Student: The target is a DUF2442 domain-containing protein from Coriobacteriia.

Target sequence: MFIKDGIAYAGEPVSGVKVIDAKVVNDLSMLVTFSTGETRLFDAAYLTKLPAFESLANRSVFDAFKIDRGVVTWNDGDIDVAPQEMYVKSFKYETVA

Starting minibinder sequence: GYRIELYEDGKLIRAEDVPMASIMKVQEFLMEVLGVYDEDAFIAMPADSPDALRVRFPGYLFLVENDPVERKYRVRLLSKN

All structures and binding effects here are predicted by computation rather than measured.

What does M20Y do to the binder?

Tutor: It ranks better than the start and is carried forward. Met20, in a binder loop, rests against the target's helical residues Ala45 and Lys49. Tyrosine keeps both contacts and adds target Tyr46, so its broad ring probably covers this surface more fully.

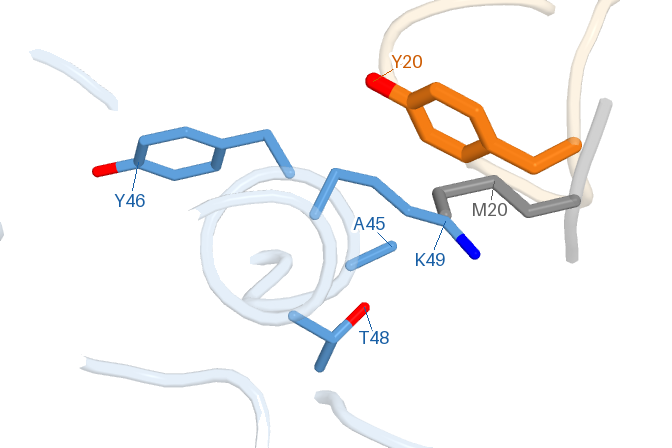
M20Y, with the old side chain in gray, the new in orange, and target Ala45, Tyr46, Thr48 and Lys49 in blue. The close-ups each come from a single predicted structure, whose polar contacts are dashed; the discussion ignores those that don't recur across predictions.

Student: What about Y20L/R54P?

Tutor: The predicted loss is large. Leu20 misses target Tyr46, and binder Ile23 loses its packing against target Asp43 and Phe91. Binder Arg54 only grazes the target, but proline lacks a backbone NH and may disturb that strand. Either edit could be responsible.

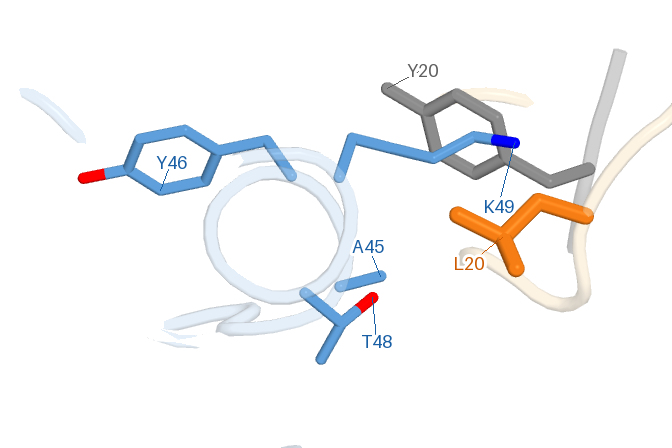
Y20L beside target Ala45, Tyr46, Thr48 and Lys49.

Student: How does A44F fare?

Tutor: It is predicted to be tolerated, without a gain, so Ala44 stays. This binder strand residue forms backbone hydrogen bonds with target Lys92 and Glu94 and touches Tyr93. Phenylalanine preserves all that and reaches target Leu41 and Phe91, but binder Leu53 loses Leu41, perhaps cancelling the benefit.

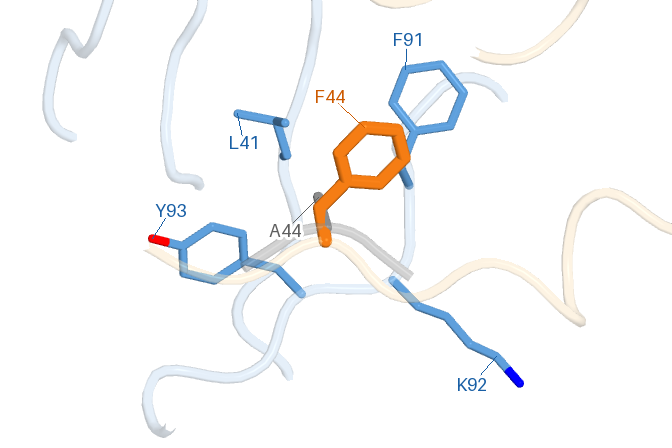
A44F with target Leu41, Phe91, Lys92 and Tyr93.

Student: And Y20E?

Tutor: That variant is inferior by the score. Glutamate touches target Lys49 but gives up Ala45 and Tyr46. A carboxylate seems a poor substitute for a ring on this partly nonpolar patch, even beside a lysine.

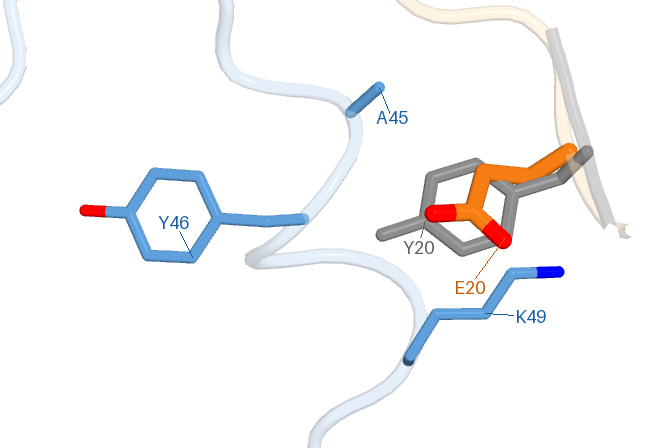
Y20E near target Ala45, Tyr46 and Lys49.

Student: What happens with A44D?

Tutor: It ranks far worse. The binder shifts, and the backbone pairing with target Lys92 and Glu94 disappears as Asp44 settles against target Glu94, Thr95 and Val96. A likely cause is the cost of burying a charge where alanine and phenylalanine both fit.

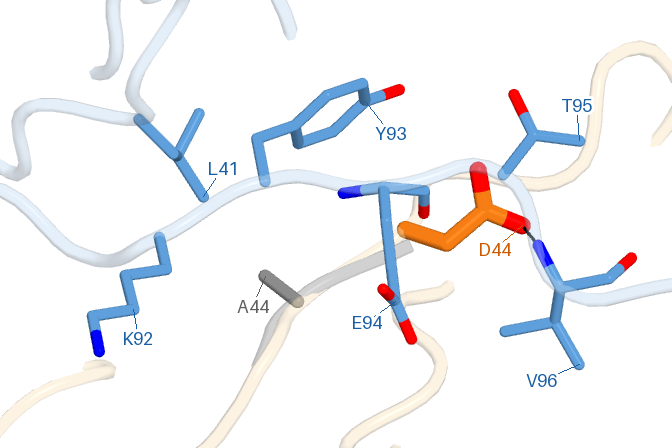
A44D with target Leu41 and Lys92 through Val96.

Student: Does M24Q change anything?

Tutor: The predicted effect is neutral, and Met24 stays. This binder helix position hydrogen-bonds to target Asp43 through its backbone, which glutamine also does. Binder Tyr20 loses touch with target Tyr46, suggesting that this contact alone does not explain tyrosine's advantage.

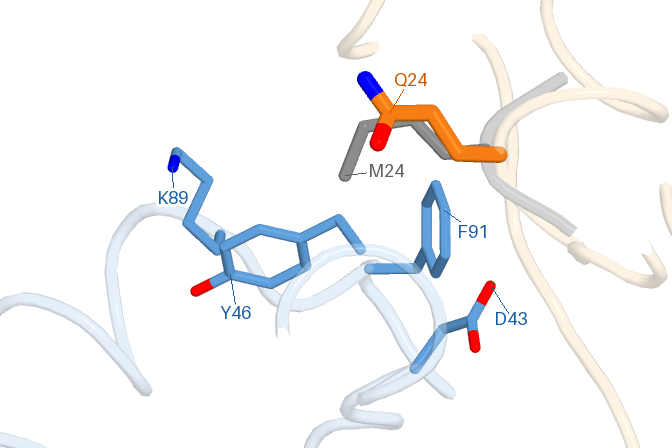
M24Q near target Asp43, Tyr46, Lys89 and Phe91.

Student: What about Y20H/M24N?

Tutor: The pair is predicted to be damaging. Asn24 adds a hydrogen bond to target Asp43 and contacts Phe91, while His20 retains only target Lys49. Reduced coverage by the smaller ring may outweigh the additions, though neither edit is tested alone.

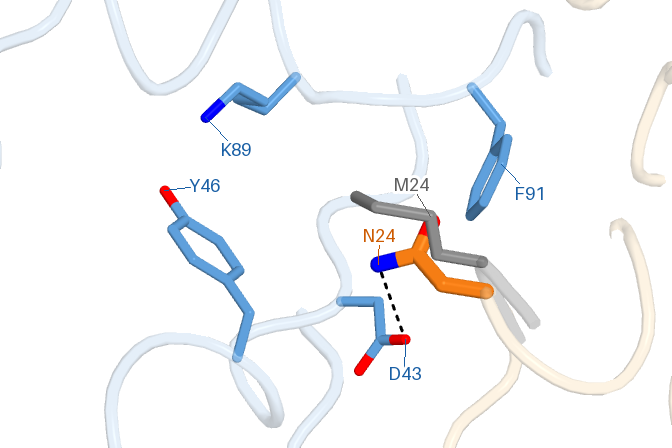
M24N near target Asp43, Tyr46, Lys89 and Phe91.

Student: How does I43K compare?

Tutor: It ranks worse than the best design so far. Like isoleucine, lysine at this strand position lies against target Lys92 and Glu94. It also forms a salt bridge with Glu94, but binder Arg56 loses its own. The edit may merely swap charge partners while sacrificing a branched residue that suits strands.

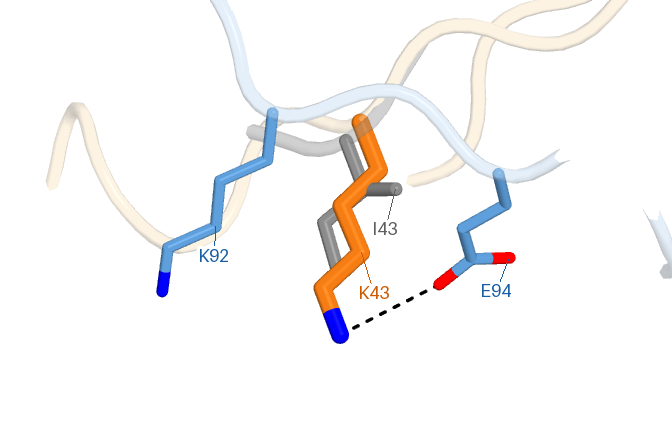
I43K beside target Lys92 and Glu94.

Student: And D40Y/A44M?

Tutor: The variant is about level by the score and is not kept. Binder loop position 40 trades packing against target Lys92 for a backbone hydrogen bond. Met44 maintains the backbone pairing and touches target Leu41 and Phe91 instead of Tyr93, consistent with room for various nonpolar side chains.

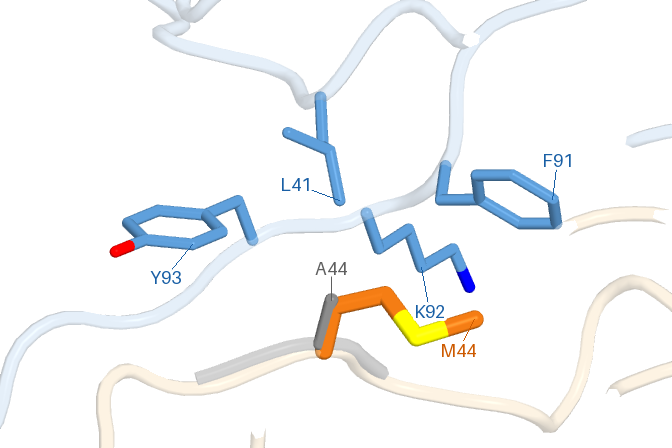
A44M with target Leu41, Phe91, Lys92 and Tyr93.

Student: What does L53H/R54I do?

Tutor: Its predicted effect is strongly negative. In this binder strand, His53 still touches target Leu41, while Ile54 loses arginine's faint contact with target Val96. Binder Ile23 also stops packing against target Asp43. Polar histidine may suit Leu41 less well, but these small changes do not explain so large a loss.

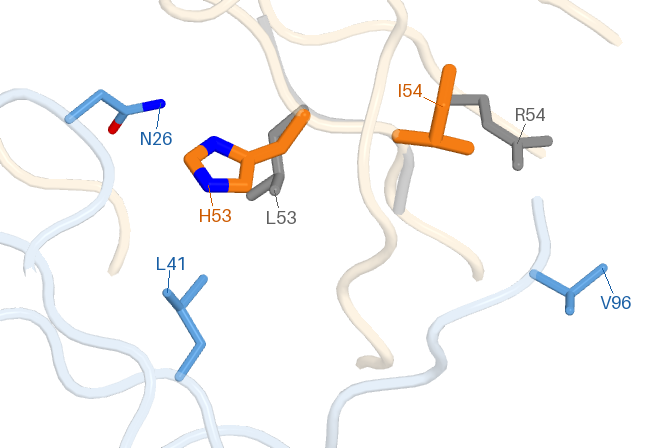
L53H/R54I with target Asn26, Leu41 and Val96.

Student: What comes of Q27A?

Tutor: It is superior by the score and joins M20Y in the best design so far. Alanine keeps glutamine's contact with target Phe91, which now touches binder Met24 instead of Ile23. Alanine favors helices, and its small nonpolar side chain may let this helix settle more comfortably against the ring.

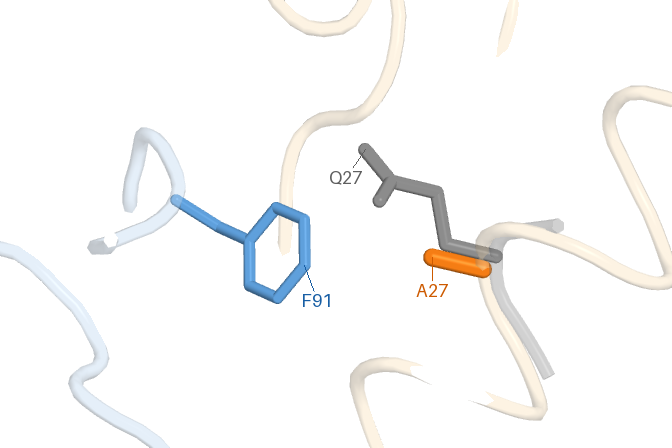
Q27A beside target Phe91.

Student: How does A44F behave on that background?

Tutor: It again ranks about the same and is not adopted. The ring adds target Leu41 and Phe91 to alanine's contacts, but binder Leu53 and Phe42 lose those respective partners. Packing appears largely redistributed.

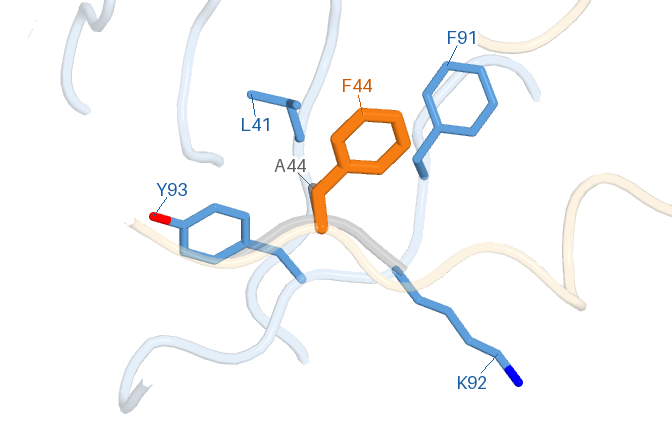
A44F among target Leu41, Phe91, Lys92 and Tyr93.

Student: What about P46Y?

Tutor: That brings a predicted loss. Binder Pro46 sits in a loop against target Tyr93 and Thr95. Tyrosine reaches target Val25, Asn26 and Leu41 but leaves Thr95, and binder Ala44 loses Tyr93. Compact, rigid proline may hold the loop in a more suitable shape.

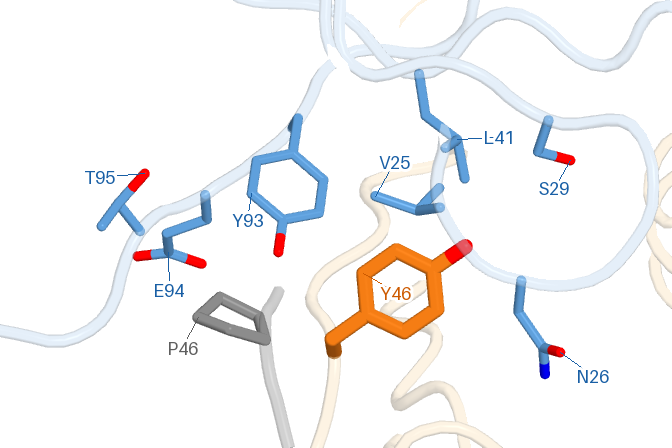
P46Y with target Val25, Asn26, Leu41, Tyr93 and Thr95.

Student: And Y20E/A41Q?

Tutor: It is far inferior by the score. Glu20 forms a salt bridge with target Lys49 but loses tyrosine's packing, echoing the earlier Y20E loss. Binder loop position 41 has no lasting target contact before or after, so its share is unclear.

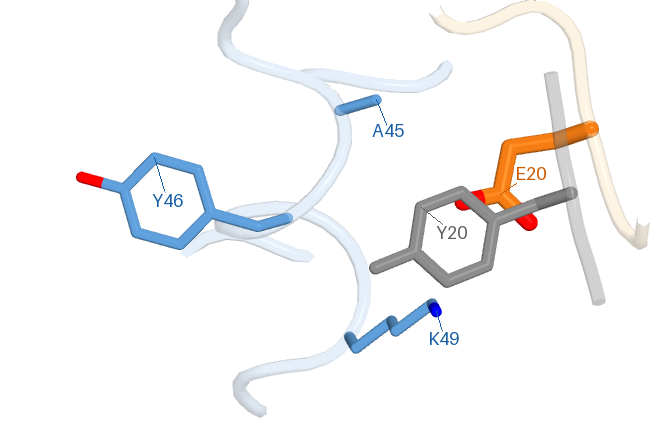
Y20E beside target Ala45, Tyr46 and Lys49.

Student: What does P58A do?

Tutor: The ranking is essentially unchanged, so it is not kept. Neither residue at this binder loop position steadily touches the target. Binder Ile23 regains target Phe91 and binder Asp40 adds a backbone hydrogen bond to target Lys92, without evident benefit.

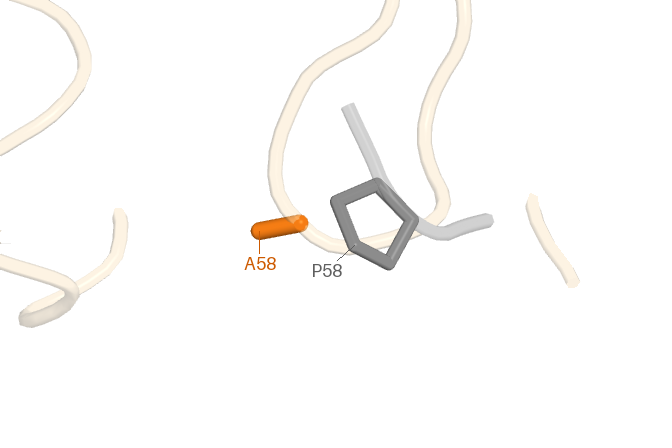
P58A, with no target residue close enough to draw.

Student: How does A44F/P58A fare?

Tutor: The combination is predicted to be advantageous and is kept. Phe44 again adds target Leu41 and Phe91 while preserving the backbone pairing, and Ala58 stays off the interface. Each edit alone is neutral, so neither earns sole credit. Removing proline might help the binder accommodate the ring, since binder Phe42 now keeps Phe91, but the contacts do not settle this.

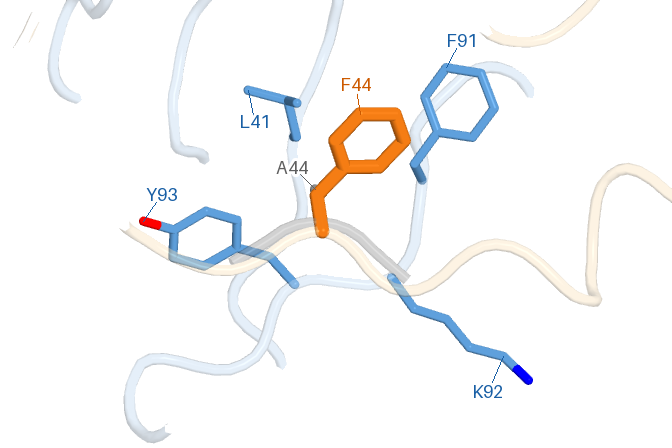
A44F beside target Leu41, Phe91, Lys92 and Tyr93.

Student: Which design is best overall?

Tutor: M20Y/Q27A/A44F/P58A, which ranks far better than the start and has a confidently predicted interface.

Final sequence: GYRIELYEDGKLIRAEDVPYASIMKVAEFLMEVLGVYDEDAFIFMPADSPDALRVRFAGYLFLVENDPVERKYRVRLLSKN

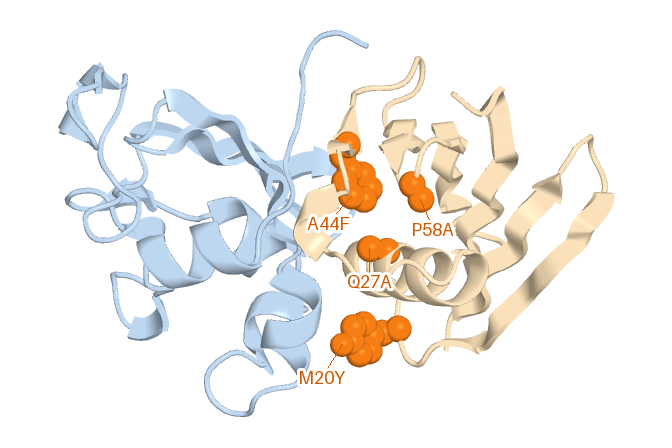
The final complex, with the target in pale blue, the binder in pale orange and the changed side chains as orange spheres.

Student: What does this target want from a binder?

Tutor: The predictions favor backbone hydrogen bonds surrounded by nonpolar packing. Binder Ser22 and the backbones of Ile23 and Met24 engage target Asp43, while binder position 44 pairs with target Lys92 and Glu94. That position suits a nonpolar side chain, with phenylalanine best when accompanied by Ala58.

Elsewhere on the binder, they favor tyrosine at 20 against the target helix, small alanine at 27 against target Phe91, isoleucine at 43 and proline at 46. They disfavor acids at 20 and 44, lysine at 43 and tyrosine at 46. Replacing binder Leu53 or Arg54 looks risky, although that evidence comes only from paired edits. An added contact or salt bridge is no assurance of a predicted gain when it displaces an existing one.